User: How does the starting nanobody sit on its target, a carrier domain-containing protein from Chloroflexota?

Target: MDKQQIVDKVVQTVAEIQEASGRSAVGIGLSTRPVGGLEDFDSLNGVEATVMLSESLGVNIPEDCNPFISKDGKRALSVGEIADTISTYIGSEALVR

Starting design: QVQLAESGGGLVQAGGSLRLSCAASGRTDELKAMGWFRQAPGKERDFVAGIYIKNGFRYYADSVKGRFTITRDNYKNTLYLQMDSLKPEDTAVYYCKGYENYLFGRPKNVVWGQGTLVTVSS

Backbone model:
């Protein structure tokens, strides 16, 4: 699975959450920071999205990890950065560089 | 339609412990995720901890990791926050939040409790 496929799944998942909540899903791209950057998308939505992505991508995201937030907890990650983080959980990362 | 009611707040000295409860009622089978948020005086509401109900996946804000534990009793539909090693900076109104599955024709899938005050004195 390459990075573009992961990006597409991140965008799809975030959009689904916004639409299911009656919120806008317009303009989600690589530079979008879902937590804080989208209407009413908070860290609990990040937890929800993490589980949804784990299931849709078939990856095991470690417990107490949130790829939507930086490791120090101070910064929301962009879609591109989220995809990079998720790539580290996929066993095929060594083959695609 | 889910309702959330927090309890367990109060005054405690620094280093002490409290356990917050959030009782969920109504269509609780529609809950997808639950969490705790807090709002200190003059600050915005901040995330504390969350749990995804289906598989029990948990996530904590860095500021509470190792001190707070989120758990849920599926039979009682009650979310708990065990708060240990409390600090004055933990002083806030604590809110329970829930996300429901979206059902077609329903515009709302987010629910908040009314909040419970936690005061940590030094």
């Amino acid at each position: 699975m390459d990075k573009q496929q992961i990006v597409d799944k991140v965008v799809q998942t975030v959009a689904e959450i916004q639409e299911a909540s009656g919120r806008s899903a317009v303009g989600i791209g690589l530079s979008t920071r879902p937590v804080g950057g989208l209407e009413d998308f908070d860290s609990l939505n990040g937890v929800e999205a993490t589980v949804m992505l784990s299931e849709s991508l078939g990856v095991n995201i470690p417990e107490d990890c949130n790829p939507f937030i930086s490791k120090d907890g101070k910064r929301a990650l962009s879609v591109g950065e989220i995809a990079d983080t998720i790539s580290t959980y996929i066993g095929s990362e060594a083959l695609v560089r | 339609q889910v309702q959330l009611a927090e309890s367990g707040g109060g005054l405690v000295q620094a280093g002490g412990s409290l356990r917050l409860s959030c009782a969920a009622s109504g269509r609780t089978d529609e809950l997808k995720a639950m969490g705790w948020f807090r709002q200190a005086p003059g600050k915005e509401r901040d995330f504390v901890a969350g749990i995804y109900i289906k598989n029990g996946f948990r996530y904590y804000a860095d500021s509470v990791k190792g001190r707070f534990t989120i758990t849920r009793d599926n039979y009682k539909n009650t979310l708990y926050l065990q708060m240990d090693s409390l600090k004055p900076e933990d002083t806030a109104v604590y809110y329970c939040k829930g996300y429901e599955n979206y059902l077609f024709g329903r515009p709302k899938n987010v629910v908040w409790g009314q909040g419970t005050l936690v005061t940590v004195s030094s």

Advisor: Structures and binding effects here are all computed estimates, not measurements. Numbering runs sequentially along each chain, without an antibody scheme.

The binder covers the target's helical stretch from S43 to E55. Its CDR2 aromatics Y52, F57 and Y59 span target V47, E48, V51 and the D64–N66 loop, while framework F37 and F47 meet target L44. CDR3 reaches target A20, S21 and N45. Binder K32, K54, K65 and K97 form salt bridges with target E48, E55, D64 and D42, respectively.

User: What's the predicted effect of Y52D on binding?

Advisor: Negative, strongly so. Binder Y52 lies against target E48 and V51, and with aspartate the model finds no reliable pose. Replacing a broad ring with a short acid probably removes packing and repels E48.

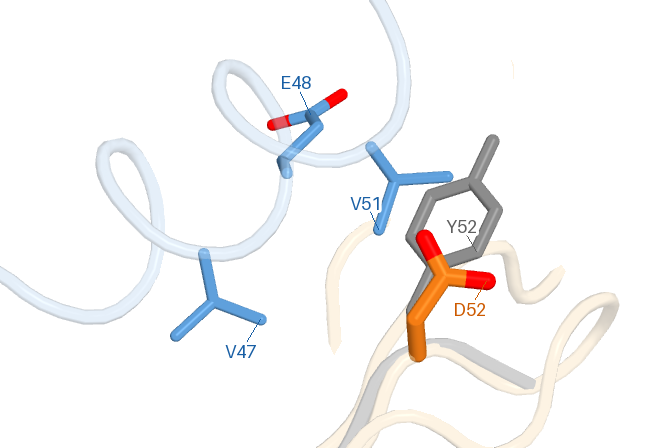
Y52D overlaid on the earlier pose, with the old side chain gray, the new one orange and target V47, E48 and V51 blue. Throughout, dashed lines are the polar contacts of just the one model drawn; only those that persist from model to model count as bonds in the text.

User: If the binder carried Y99V, would binding get stronger?

Advisor: Yes, much stronger in the prediction, and this becomes the running best. In CDR3, tyrosine hydrogen-bonds to target D42 and N45 and touches L44. Valine keeps only L44, which binder A33 now also meets. A compact hydrophobic group may let the binder settle around that leucine, outweighing the lost hydrogen bonds.

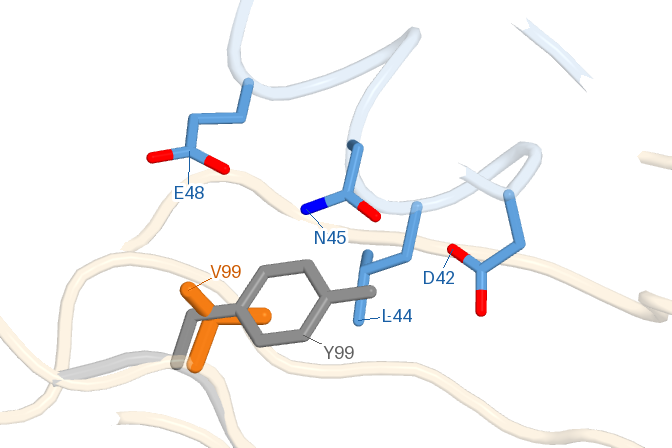
Y99V beside target D42, L44, N45 and E48.

User: Would the F57Y, Y102F variant bind less well than the running best?

Advisor: No, it is predicted to bind better, and both mutations carry forward. Binder Y57 retains contact with target V47, T50 and V51, adding a hydrogen bond to the C65 backbone. Binder F102 rests on target A20 as tyrosine does. The added bond may help, but neither mutation is tested alone.

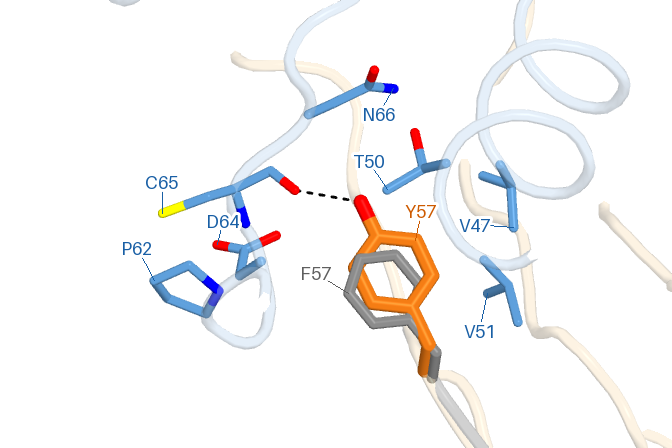
F57Y near target V47, T50, V51 and C65.

User: Would swapping the running best for the N55S, V99T variant improve our hit?

Advisor: No, a predicted setback. Binder position 55 only grazes target V51 either way. T99 keeps target L44 and adds a hydrogen bond to E48. Placing a hydroxyl beside leucine may cost more than that bond returns, though N55S could also contribute.

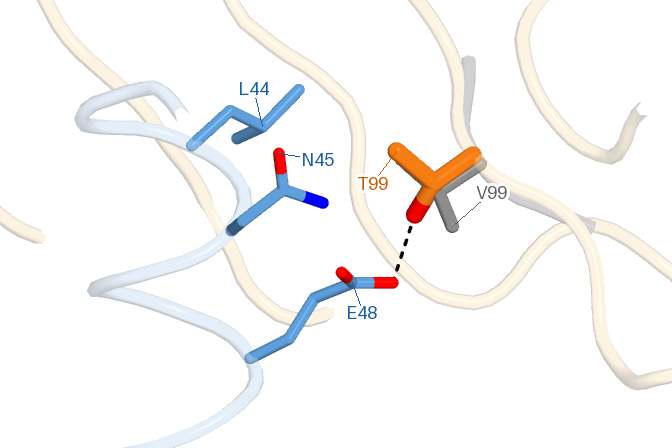
V99T beside target L44, N45 and E48.

User: Might the G56D, Y59F variant be expected to bind more poorly?

Advisor: Yes, far poorer binding is expected. Binder F59 keeps tyrosine's contacts with target D64, C65 and N66 and adds V47 and I69. Binder position 56 goes from no steady contact to brushing target E63. Charge repulsion or lost glycine flexibility could hurt, but so could losing the tyrosine hydroxyl.

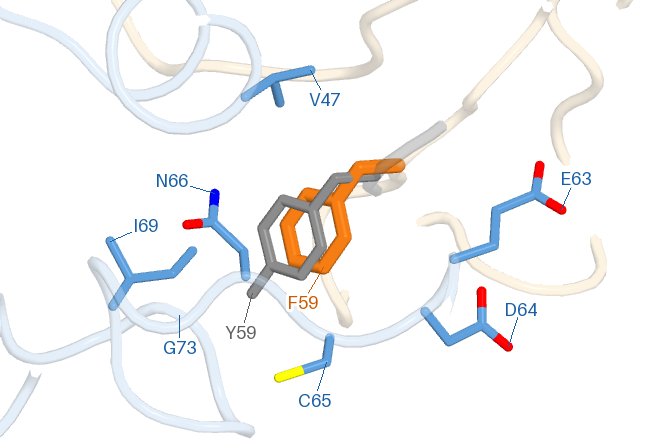
Y59F near target V47, I69 and the D64–N66 loop.

User: Would R58G with K108L make the binder better?

Advisor: Probably not; the prediction is much worse, with no dependable pose. Binder R58 and K108 only skim target D64 and S21, so direct contacts explain little. Removing positive charges near an acidic target, or loosening CDR2, may matter.

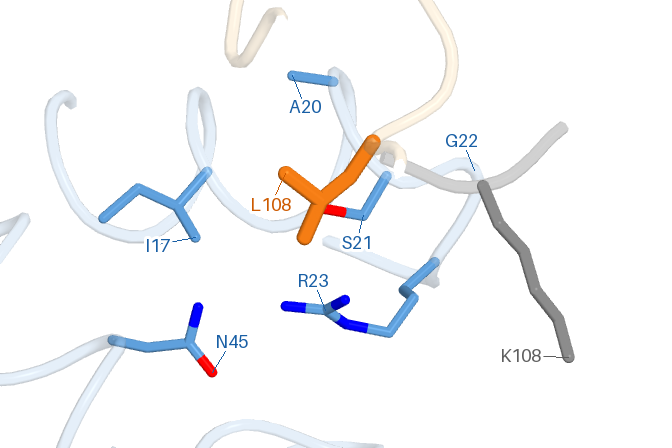
K108L overlaid on the earlier pose, near target A20, S21 and N45.

User: What's the computed effect of A33G?

Advisor: Negative, by a wide margin. Binder A33 in CDR1 presses its methyl against target L44, and glycine leaves the placement uncertain. The mutation probably opens a gap and makes the backbone more flexible.

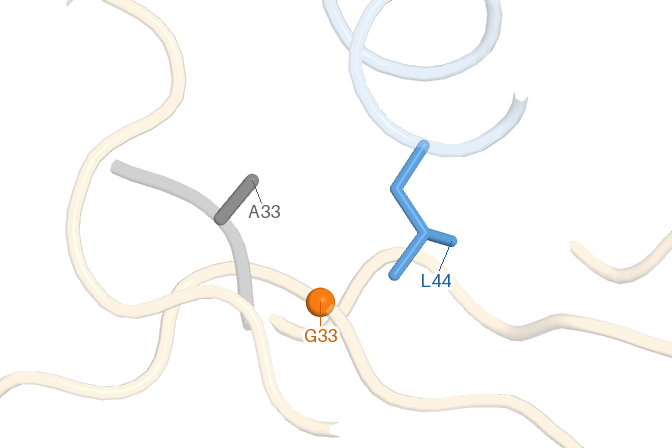
A33G overlaid on the earlier pose, beside target L44.

User: With Y52M, would binding get stronger?

Advisor: No, it is predicted to weaken sharply. Methionine keeps target E48 and V51 and adds V47, but binder Y57 loses its packing against target V47, T50 and V51. The rigid Y52 ring may therefore help position its neighbor.

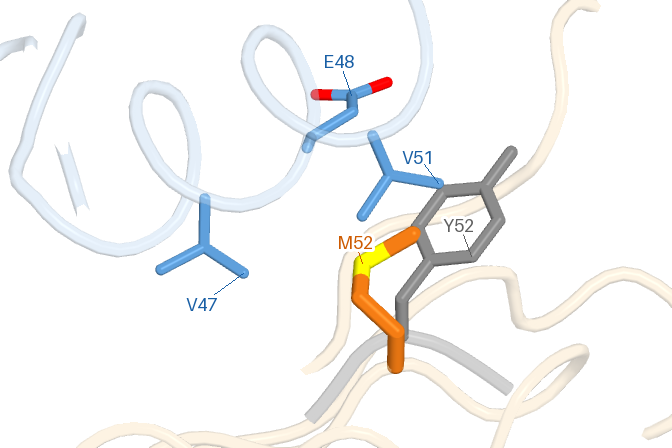
Y52M beside target V47, E48 and V51.

User: Would the Y59L variant bind less well than the running best?

Advisor: Yes, less well in the model. Leucine keeps target N66 and gains V47 but gives up D64 and C65. It seems unable to cover that loop as the flat tyrosine does.

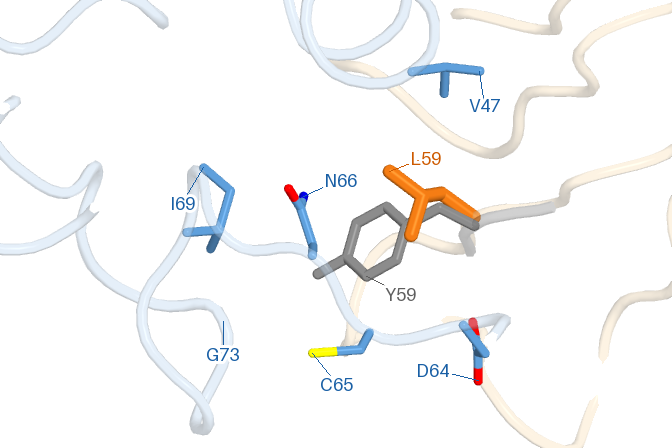
Y59L near target V47, D64, C65 and N66.

User: Would switching to the A33Y, G56N variant improve our hit?

Advisor: No, a large predicted setback, with no trustworthy pose. Tyrosine may be too bulky where binder A33 meets target L44. Binder G56 has no steady contact, but replacing it could strain CDR2, so the cause is unresolved.

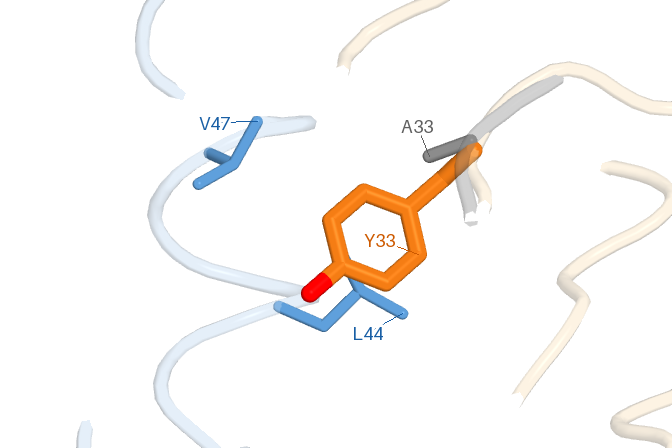
A33Y overlaid on the earlier pose, near target L44 and V47.

User: Might Y52R with Y57I be expected to bind more poorly?

Advisor: Yes, much poorer binding is expected, and no convincing pose emerges. The design removes both rings over target V51, along with the hydroxyl that bonds to the target's C65 backbone. Any attraction between arginine and target E48 apparently cannot compensate.

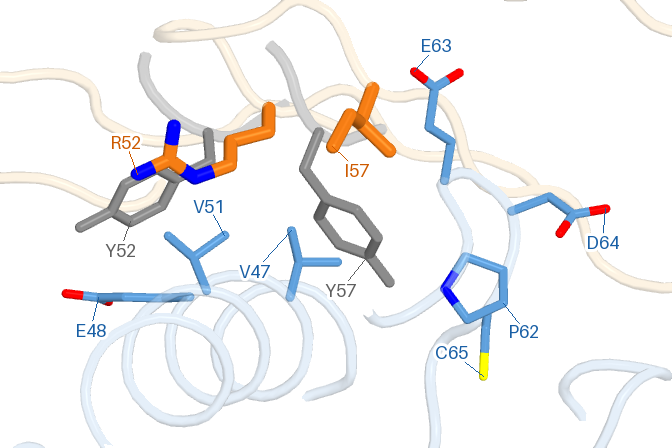
Y52R and Y57I near target V47, E48, V51 and C65.

User: Would K32W make the binder better?

Advisor: Probably not; it looks worse in the prediction. Binder K32 contacts target M52 and forms a salt bridge with E48, whereas tryptophan only brushes E48. CDR3 gains contacts with target A20 and M52, but the lost charge pair likely matters more.

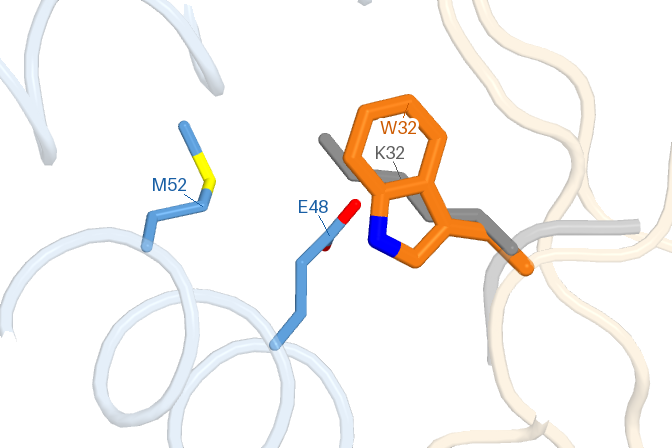
K32W beside target E48 and M52.

User: What's the modelled effect of A33P?

Advisor: Negative. Proline keeps target L44 and adds E48, but neighboring binder K32 loses its salt bridge to E48. The constrained backbone may pull that lysine out of position.

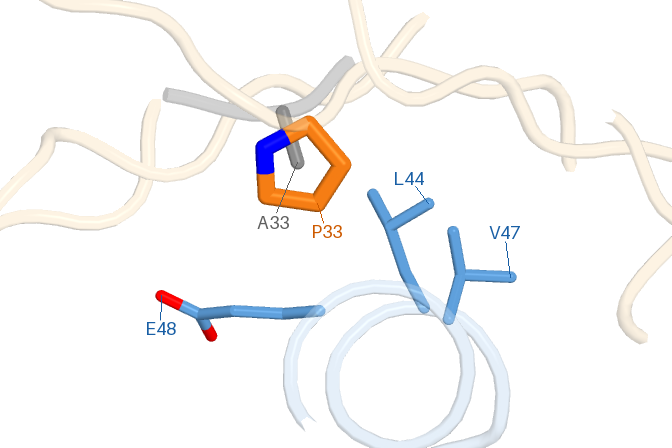
A33P beside target L44, V47 and E48.

User: If the binder carried K108R, would binding get stronger?

Advisor: Yes, it is predicted to strengthen, and this becomes the running best. Lysine hardly reaches target S21. Arginine hydrogen-bonds to S21, forms a salt bridge with target E48 and makes a backbone hydrogen bond with A20. Binder F102 also gains target E16, I17 and M52. The longer side chain and its forked, charged tip plausibly anchor CDR3.

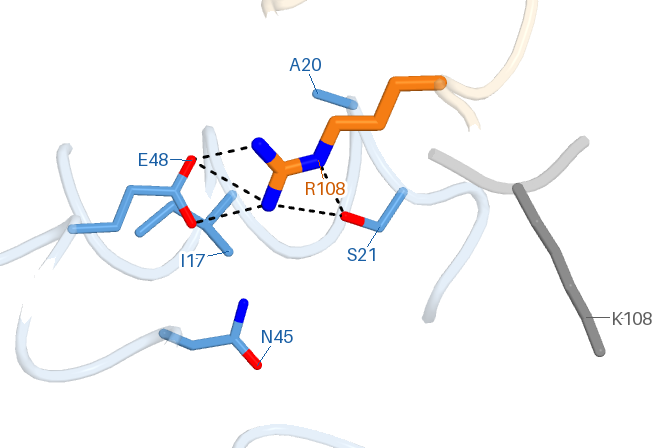
K108R near target A20, S21 and E48, with the old binder overlaid on the new pose.

User: Would the K32Y, Y59R variant bind less well than the running best?

Advisor: Yes, far less well by prediction. Binder Y32 loses lysine's salt bridge to target E48. Binder R59 trades target D64 and C65 for V47, and binder Y60 and K65 lose their bonds to D64. Either mutation, or both, could be responsible.

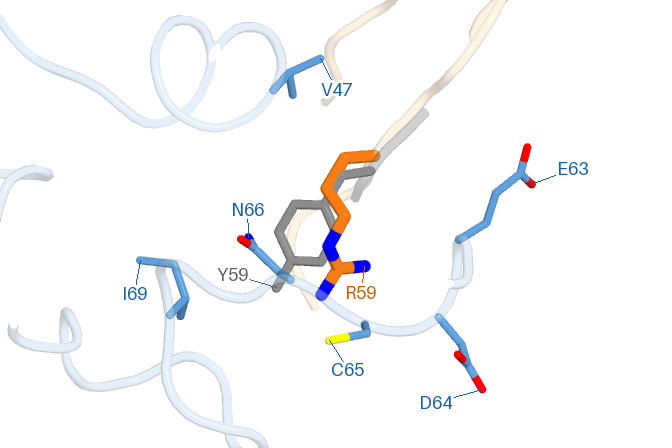
Y59R near target V47, D64, C65 and N66.

User: Would moving to the Y59K variant improve our hit?

Advisor: No, a predicted setback. Lysine hydrogen-bonds to the backbone of target P62, E63 and C65, but stops packing against D64 and C65. Binder Y57 and Y60 lose their hydrogen bonds to that loop, and binder K54 loses target E55. The new bonds seem to come at the expense of the surrounding fit.

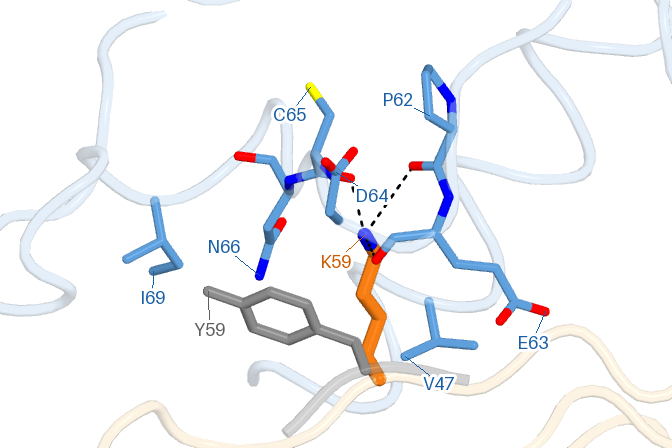
Y59K near target P62, E63, D64 and C65.

User: Might the Y52F, P107E variant be expected to bind more poorly?

Advisor: Yes, far poorer binding is expected, without a settled pose. Binder position 52 keeps a ring but loses its hydroxyl. Binder P107, which rests on target G22, becomes a flexible acid near an already acidic surface. Their effects cannot be separated.

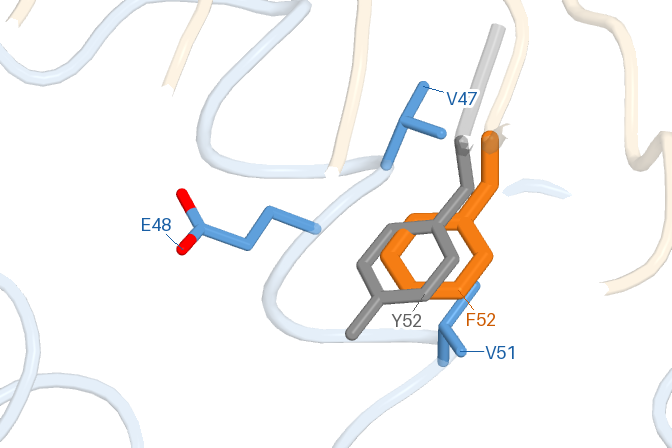
Y52F beside target V47, E48 and V51.

User: Which design is best overall?

Advisor: The one carrying F57Y, Y99V, Y102F and K108R. It has a confidently modelled interface and is predicted to bind far better than the start.

Final design: QVQLAESGGGLVQAGGSLRLSCAASGRTDELKAMGWFRQAPGKERDFVAGIYIKNGYRYYADSVKGRFTITRDNYKNTLYLQMDSLKPEDTAVYYCKGVENFLFGRPRNVVWGQGTLVTVSS

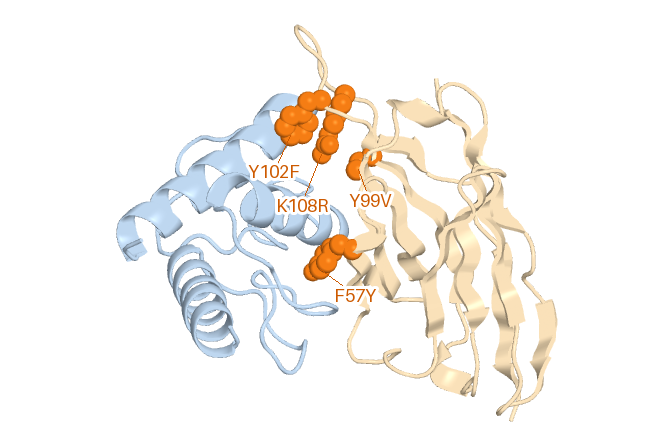
The final complex, with the target pale blue, the binder pale orange and side chains changed from the start as orange spheres.

User: What does this target want from a binder?

Advisor: The predictions favor compact hydrophobic side chains, binder A33 and V99, near target L44, with binder F37 alongside. They favor tyrosines at binder 52, 57 and 59 across target V47, V51 and the D64–N66 loop, and binder F102 over target I17, A20 and M52. Positive side chains do well where they meet an acid, notably binder K32 and R108 at target E48. The salt bridges from binder K54, K65 and K97 remain in the best design but are never tested by mutation.

The predictions disfavor replacing binder Y52, Y59, A33 or K32. Changing G56 or adding acids also looks risky, though that evidence comes mostly from paired mutations. Extra contacts alone are no guarantee, especially when neighboring residues lose theirs.